The target is a histidine phosphatase family protein from Ferrimonas.

Target sequence: MSLFYCRHGRTQWNELGTLQGTFDSPLTEAGKIQARESGRLAAIHAPQLIYCSELKRARHSAELANLCLSVPVLTSPLLNERCFGALQGLDRTTHPRWWQAYTNRDQQNCMAIPGSEAASEVACRIRAFWTEMKQMHGDTRILVVGHGEWFKIAMSLAWGIPPWSGAPPLPDNGRVWSLEEMSGLMPEQQSA

Starting minibinder: MSPAGRRRMLRFLRRMIPELDSFEERLAVLEQMMADPHVRGHPEAYRALQEIYREVAREAAAS

Predicted complex (target, then binder):
């Protein structure tokens, strides 16, 4: 099994600096170009299948990437972006304590934001996705279309550092990364 | 951080860093990683990042 990853194309809220999490906004024209470019770059790896998150920005990006790949597209909720709870959709000038908690999310597992998802909960979904892909798709080359925080936490798992670590950089839109080097995401024993 | 995790980190960064548009962005990412407590707690990982940082800084000075 070989996994390749790209982030969805830029959205209107990305340009505004507004957190989306489980909310959505349309791709910009530049974002659509990025999504098509991701498909062209991924073609080098000859993916046989696309998996994307259920969120519209990821699904739309997967459709655009698939214009040159022409493979089946499936969705998984395990690929959805981290939920940022009550902060999602809010202006940067409001709720300064919640924005501080978001900014400091790389210091501890949980954010002090109502309804937000802990880094360990995202890590659990990432491991479940990896397990599911190995079980269902064995030796398949898969392009994953997903989100920035999801990828950052996946890199922490692969590097053997805490899922809330700030060390892994966020990937740029419009690039394709091999997750094959992330064998540290292998199915783990039950969490203690 | 295991030795395998360190190798994955370094392989990723060596592919990612050249794709950034400017030497300032490249150095900033490396500085952020080197400041992370979980990286600083692993001397071999920290030293490897220092080597990449020096390579980028040398290229910046030569351009």
């Amino acid at each position: 099994m070989s996994l390749f990853y790209c982030r969805h194309g830029r959205t209107q809220w990305n340009e505004l600096g507004t957190l989306q999490g489980t909310f959505d906004s349309p791709l910009t024209e530049a974002g659509k170009i990025q999504a098509r470019e991701s498909g062209r770059l991924a073609a080098i790896h000859a993916p046989q299948l696309i998996y994307c998150s259920e969120l519209k920005r990821a699904r739309h990006s997967a459709e655009l990437a698939n214009l040159c790949l022409s493979v089946p597209v499936l969705t998984s909720p395990l690929l959805n972006e981290r939920c940022f709870g009550a902060l999602q959709g809010l202006d940067r000038t409001t709720h300064p304590r919640w924005w501080q908690a978001y900014t400091n999310r790389d210091q501890q597992n949980c954010m002090a934001i109502p309804g937000s998802e802990a880094a360990s909960e995202v890590a659990c979904r990432i491991r479940a996705f990896w397990t599911e892909m190995k079980q269902m798709h064995g030796d398949t080359r898969i392009l994953v279309v997903g989100h920035g925080e999801w990828f950052k936490i996946a890199m922490s798992l692969a590097w053997g550092i805490p899922p809330w670590s700030g060390a892994p950089p966020l990937p740029d839109n419009g690039r394709v990364w091999s997750l094959e080097e992330m064998s540290g995401l292998m199915p783990e024993q039950q969490s203690a | 951080m295991s030795p395998a995790g360190r190798r994955r980190m370094l392989r990723f960064l060596r592919r990612m860093i050249p794709e950034l548009d400017s030497f300032e962005e490249r150095l900033a990412v490396l500085e952020q990683m080197m400041a992370d407590p979980h990286v600083r707690g692993h001397p071999e990982a920290y030293r490897a990042l220092q080597e990449i940082y020096r390579e980028v800084a040398r290229e910046a000075a030569a351009s």

Every structure here, and the effect of every sequence change, is inferred by computation rather than measured.

If we change the binder's Arg8 to Asn and Met9 to Ser, should we expect improvement? In the starting design, our template, Arg8 hydrogen-bonds to the backbone of the target's Ala158 and Glu181, and Met9 rests on its Trp159. No, expect a large decline, with no reliable bound structure. Both replacements are shorter and may not reach those partners.

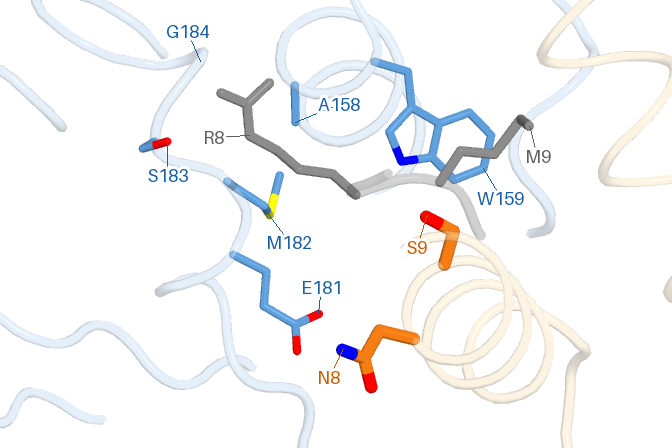
Arg8 to Asn and Met9 to Ser, overlaid on the template's pose near the target's Ala158, Trp159 and Glu181, with old side chains gray, new ones orange and target residues blue. In every panel, a dashed line is a polar contact in that particular model; only those that persist from model to model count as bonds in the text.

What does changing Met1 to Thr and Met33 to Glu do to predicted binding? Both methionines touch the target's Trp159; Met1 also meets its Ile161, and Met33 its Ala167. Predicted binding weakens sharply, and the binder's position becomes uncertain. Burying a charge against this nonpolar patch is probably costly, though Thr1 may contribute.

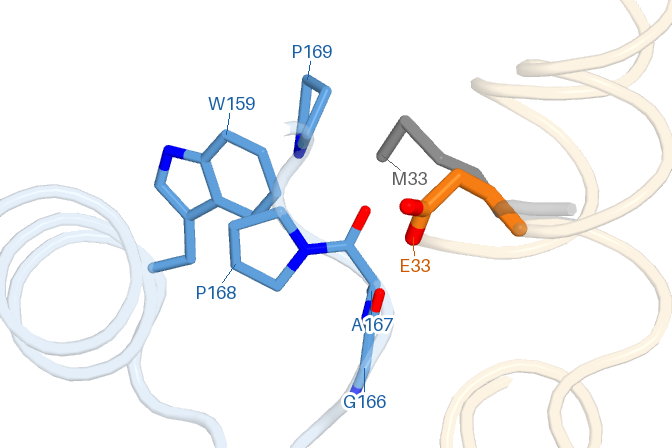
Met33 to Glu, overlaid on the template's pose beside the target's Trp159 and Ala167.

Were the binder to carry Arg11 to Tyr, Arg15 to Ile and Glu19 to Gln, how would it fare? Arg11 forms a salt bridge with the target's Glu181, which Arg15 grazes, and Glu19 forms one with its Arg175. Likely worse than the template. Tyr11 and Gln19 keep their neighbors without the charge pairing, Ile15 makes no lasting contact, and Arg8 lets go of Glu181. Removing both arginines near that acidic residue may be the main cost.

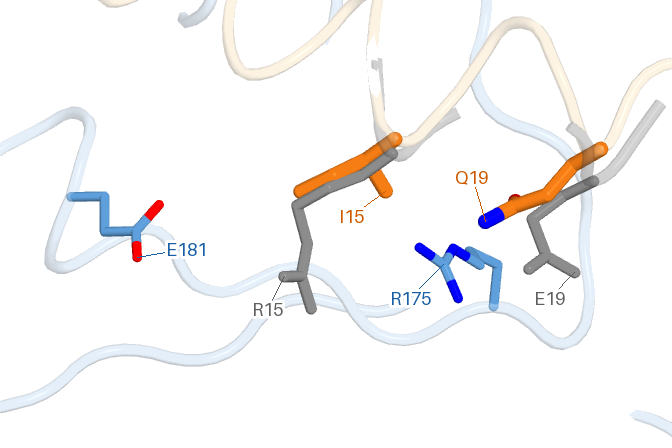
Glu19 to Gln and Arg15 to Ile, with the target's Arg175 and Glu181.

Would a mutant with Met9 to Leu, Glu19 to Arg and Leu20 to Val be predicted to bind better or worse? Met9 lies on the target's Trp159, Glu19 pairs with its Arg175, and Leu20 brushes its Asp172. Much worse, by prediction, with no dependable placement. Arg19 would face another positive charge, so repulsion is one plausible cause.

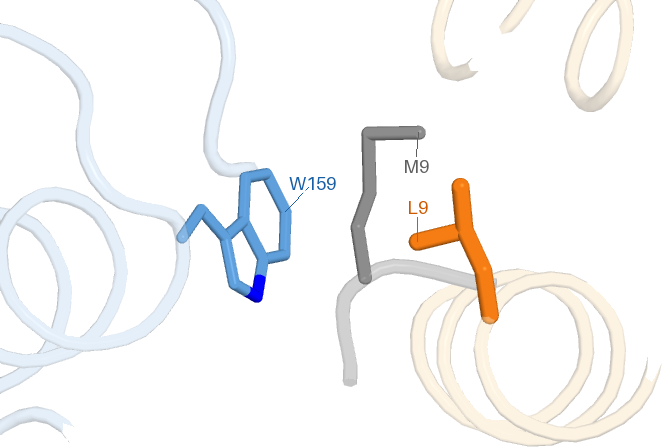
Met9 to Leu, overlaid on the template's pose at the target's Trp159.

Suppose you could order Arg8 to His, Arg15 to Met and Glu19 to Ile: is binding expected to rise or fall? Arg8 holds the target's backbone at Ala158 and Glu181, Arg15 skims its Trp177 and Glu181, and Glu19 engages its Arg175. Predicted binding falls steeply, and no trustworthy complex emerges. The first helix probably loses too much polar anchoring at once.

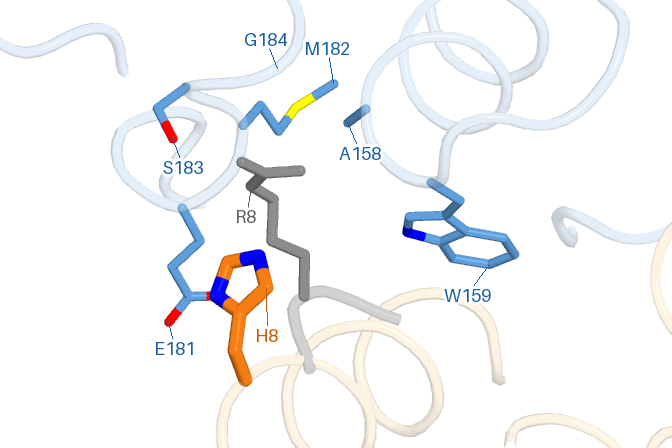
Arg8 to His, overlaid on the template's pose near the target's Ala158 and Glu181.

If we introduce Met1 to Arg, Arg8 to His and His38 to Trp, should the binder improve? Met1 touches the target's Trp159 and Ile161, Arg8 bonds to its backbone, and His38 sits against its Ile161, Pro162 and Ser165. No, expect a severe decline, again without a credible arrangement. Histidine may be too short to replace Arg8, and tryptophan may crowd the target's loop.

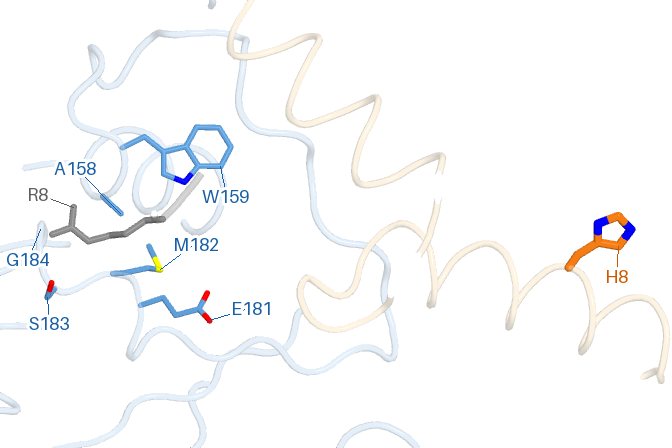
Arg8 to His, set on the template's pose among the target's Ala158, Trp159 and Glu181.

What do Leu13 to Ile and Ala48 to Gly do to modelled binding? Neither original residue, in the first and fourth helices respectively, touches the target consistently. The changes strengthen predicted binding, and this mutant becomes the template. Ile13 reaches the target's Pro169 while Phe12 leaves it, and Gly48 stays out of contact. Isoleucine's branching may fit this nonpolar surface better, although the two changes cannot be separated.

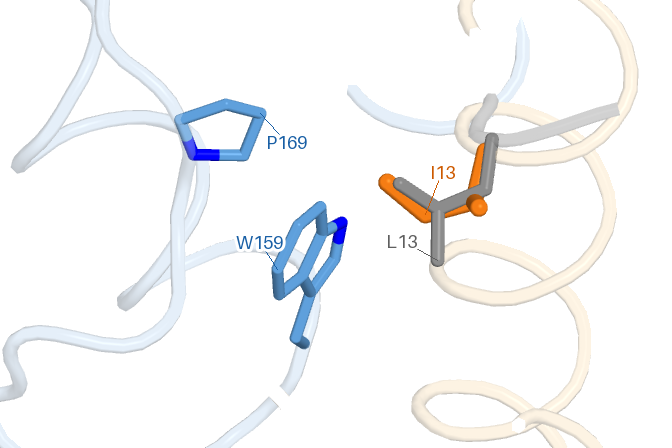
Leu13 to Ile, with the target's Trp159 and Pro169.

With Arg8 to Leu, Arg15 to Gln and Asp36 to Pro, how would the binder fare? Arg8 bonds to the target's backbone, Arg15 now pairs with its Glu181, and Asp36 hydrogen-bonds to its Ser165 and the backbone of Gly166 and Ala167. Likely far worse than the template. Leu8 finds nonpolar partners, including the target's Trp159 and Leu185, and Gln15 meets its Trp177, but Pro36 only brushes the loop. The new packing apparently cannot repay the lost hydrogen bonds and salt bridge.

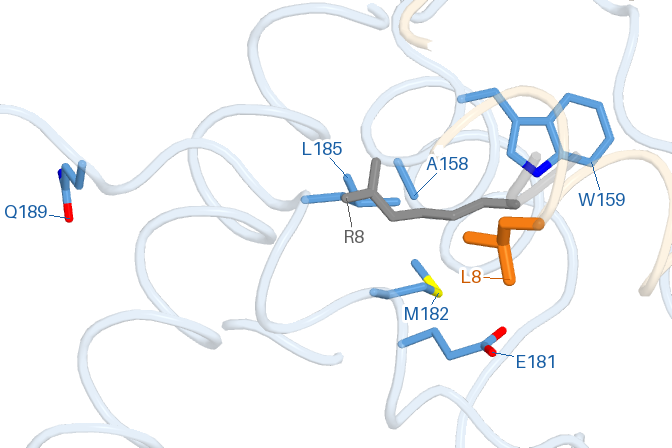
Arg8 to Leu, with the target's Ala158, Trp159, Glu181, Met182 and Leu185.

Would a mutant with Arg11 to Met, Phe12 to Arg and Ile13 to Val be expected to bind better or worse? Arg11 now just grazes the target's Glu181, Phe12 nestles among its Phe151, Met155, Trp159 and Trp177, and Ile13 touches its Pro169. Far worse in the prediction, which cannot place the binder reliably. The likeliest cause is putting a charge where an aromatic ring filled a hydrophobic pocket.

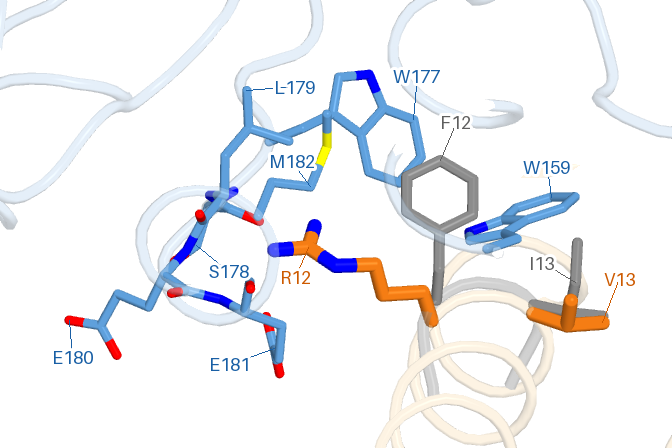
Phe12 to Arg and Ile13 to Val, overlaid on the template's pose near the target's Trp159, Trp177 and Glu181.

Before ordering Ile13 to Ala with Met33 to Leu, would you expect a gain or a loss? These residues cover the target's Pro169 and Trp159, respectively. Predicted binding drops. Leu33 keeps Trp159 and adds the target's Ala167, but Ala13 loses contact. Although Phe12 returns to Pro169, alanine probably leaves position 13 underfilled.

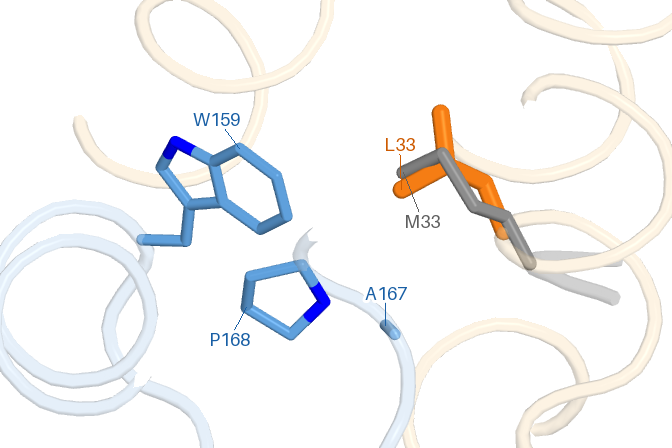
Met33 to Leu, with the target's Trp159, Ala167 and Pro168.

If we change Glu19 to Gln, Met33 to Val and Glu51 to Arg, should we expect improvement? Glu19 has a salt bridge and a backbone hydrogen bond to the target's Arg175, Met33 touches its Trp159, and Glu51 has no regular partner. Yes, improvement is expected, and this becomes the template. Gln19 keeps the backbone bond and leans on the target's Trp177, Val33 lies against its Ala167, and Arg51 remains out of contact. Phe12 takes over Pro169 from Ile13. Gln19 also appeared in a poorer mutant, so we cannot credit it alone, but the salt bridge at position 19 seems dispensable here.

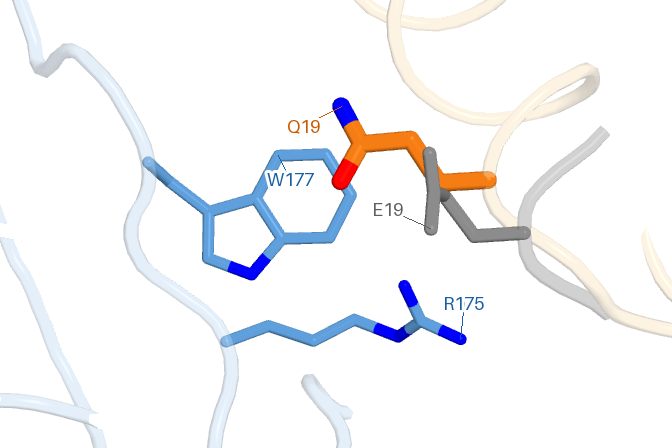
Glu19 to Gln, with the target's Arg175 and Trp177.

What happens with Met1 to Phe, Arg6 to Tyr and Gln32 to Met? Met1 and Arg6 lightly touch the target's Trp159, while Gln32 hydrogen-bonds to the backbone of its Gly166, Ala167 and Pro168. Predicted binding weakens greatly. Phe1 settles on the target's Trp159 and Ile161, Tyr6 stays marginal, and Met32 meets its Pro169. Methionine cannot supply the amide's hydrogen bonds, which may explain the loss.

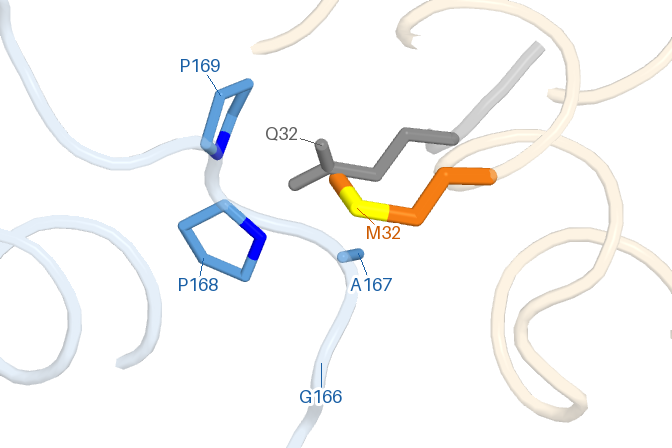
Gln32 to Met, beside the target's loop from Gly166 to Pro169.

Were the binder to carry Pro3 to Ser, Glu24 to Asp and Gly41 to Ala, how would it compare? None of these positions keeps contact with the target. Likely on par with the template, which we keep. The replacements also stay clear, which probably explains the tolerance.

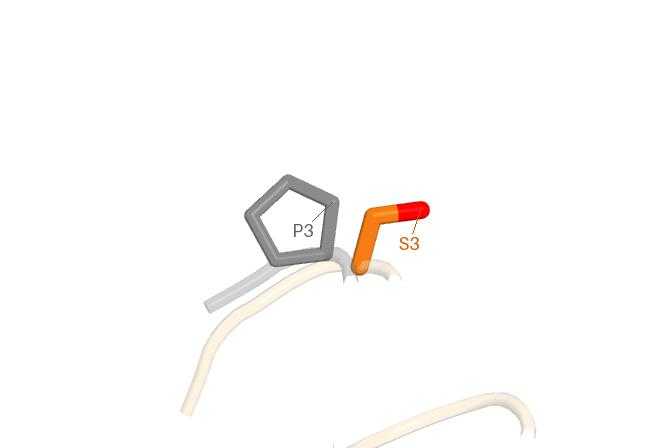
Pro3 to Ser, with no target residue near enough to draw.

Is a mutant with Met1 to Phe, Met9 to Phe and Gln19 to Met predicted to bind better or worse? Met1 skims the target's Trp159, Met9 rests on it, and Gln19 meets its Arg175 and Trp177. Much worse, as modelled. Both new rings touch Trp159 and Met19 keeps the backbone bond, so their contacts do not explain the decline. Crowding is possible, since Ile13 leaves Trp159 and Phe12 leaves the target's Pro169.

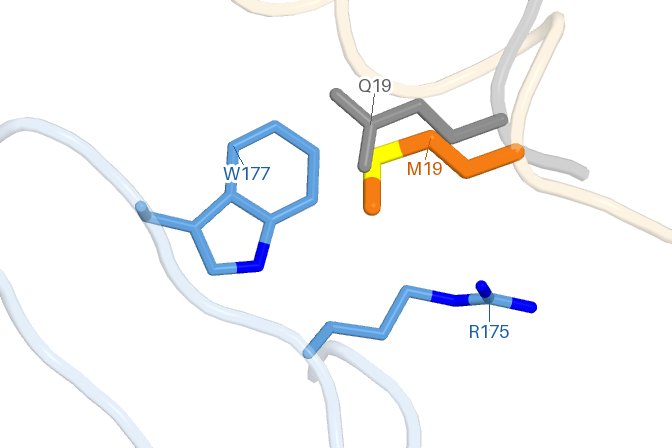
Gln19 to Met, with the target's Arg175 and Trp177.

If you ordered Arg8 to Tyr with Phe12 to Leu, would you expect binding to rise or fall? Arg8 bonds to the backbone of the target's Ala158, and Phe12 fills its hydrophobic pocket. Predicted binding falls sharply. Tyr8 spreads over more surface but loses that bond, and Leu12 no longer reaches the target's Phe151 or Pro169. A lost anchor and a partly empty pocket could both contribute.

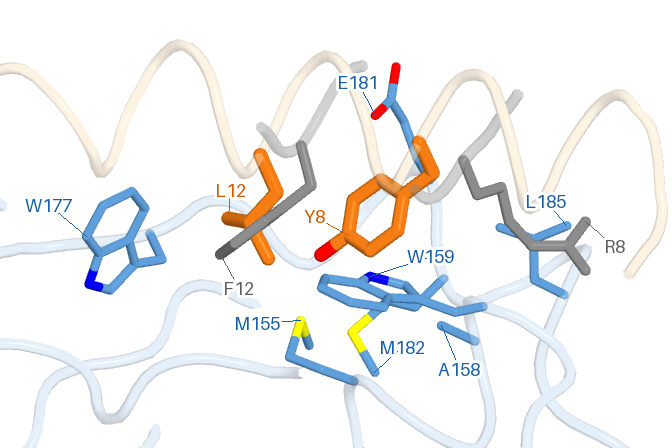
Arg8 to Tyr and Phe12 to Leu, with the target's Met155, Ala158, Trp159, Trp177 and Glu181.

If we introduce Phe23 to Tyr and Glu24 to Asp, should the binder improve? Both sit in the second helix without persistent target contacts. No, expect no meaningful difference, so the template stays. These conservative replacements also remain off the interface.

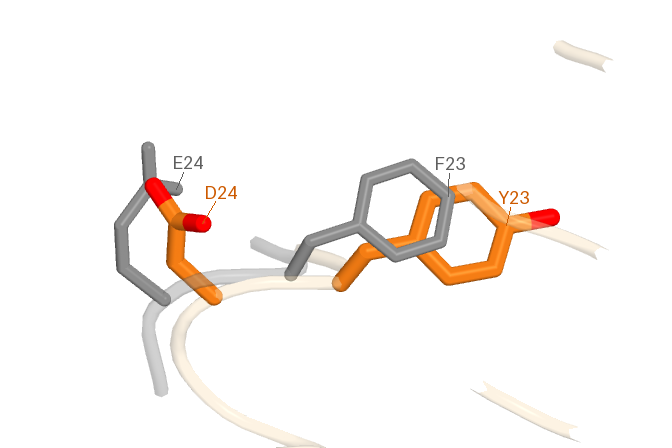
Phe23 to Tyr and Glu24 to Asp, with no target residue close enough to show.

The best design, predicted to bind better than the start, carries Leu13 to Ile, Glu19 to Gln, Met33 to Val, Ala48 to Gly and Glu51 to Arg.

Final sequence: MSPAGRRRMLRFIRRMIPQLDSFEERLAVLEQVMADPHVRGHPEAYRGLQRIYREVAREAAAS

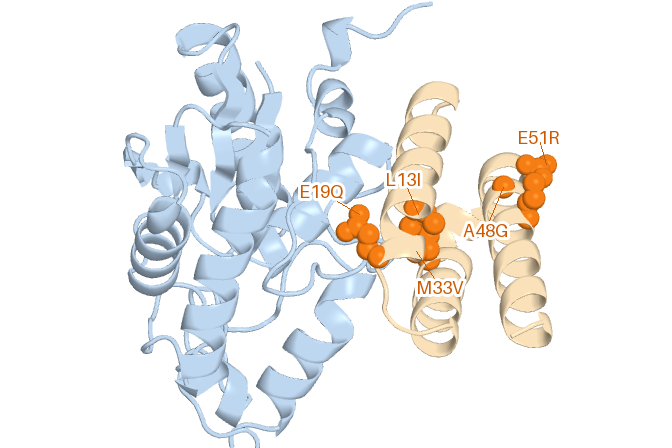
The final complex, with the target pale blue, the binder pale orange and side chains that differ from the start as orange spheres.

So what does this target want? The predictions favor a nonpolar center: the binder's Phe12 in the pocket of the target's Phe151, Met155, Trp159 and Trp177, flanked by the binder's Met9, Ile13 and Met16, with Val29 and Val33 against the target's Pro169 and Ala167.

Around that center they favor polar anchors. The binder's Arg8 holds the backbone of the target's Ala158, and Arg15 pairs with its Glu181. Gln19 and Asp21 meet the target's Arg175, while Gln32 and Asp36 hydrogen-bond along its Ser165 to Pro168 loop, with the binder's His38 resting nearby.

Since changes always came in groups, individual assignments remain inferences. Still, the predictions argue against charges in the nonpolar center, a positive residue at 19, smaller side chains at 12 and 13, and extra aromatic bulk around the target's Trp159. They also disfavor trading the hydrogen bonds at 8, 32 or 36 for hydrophobic contact.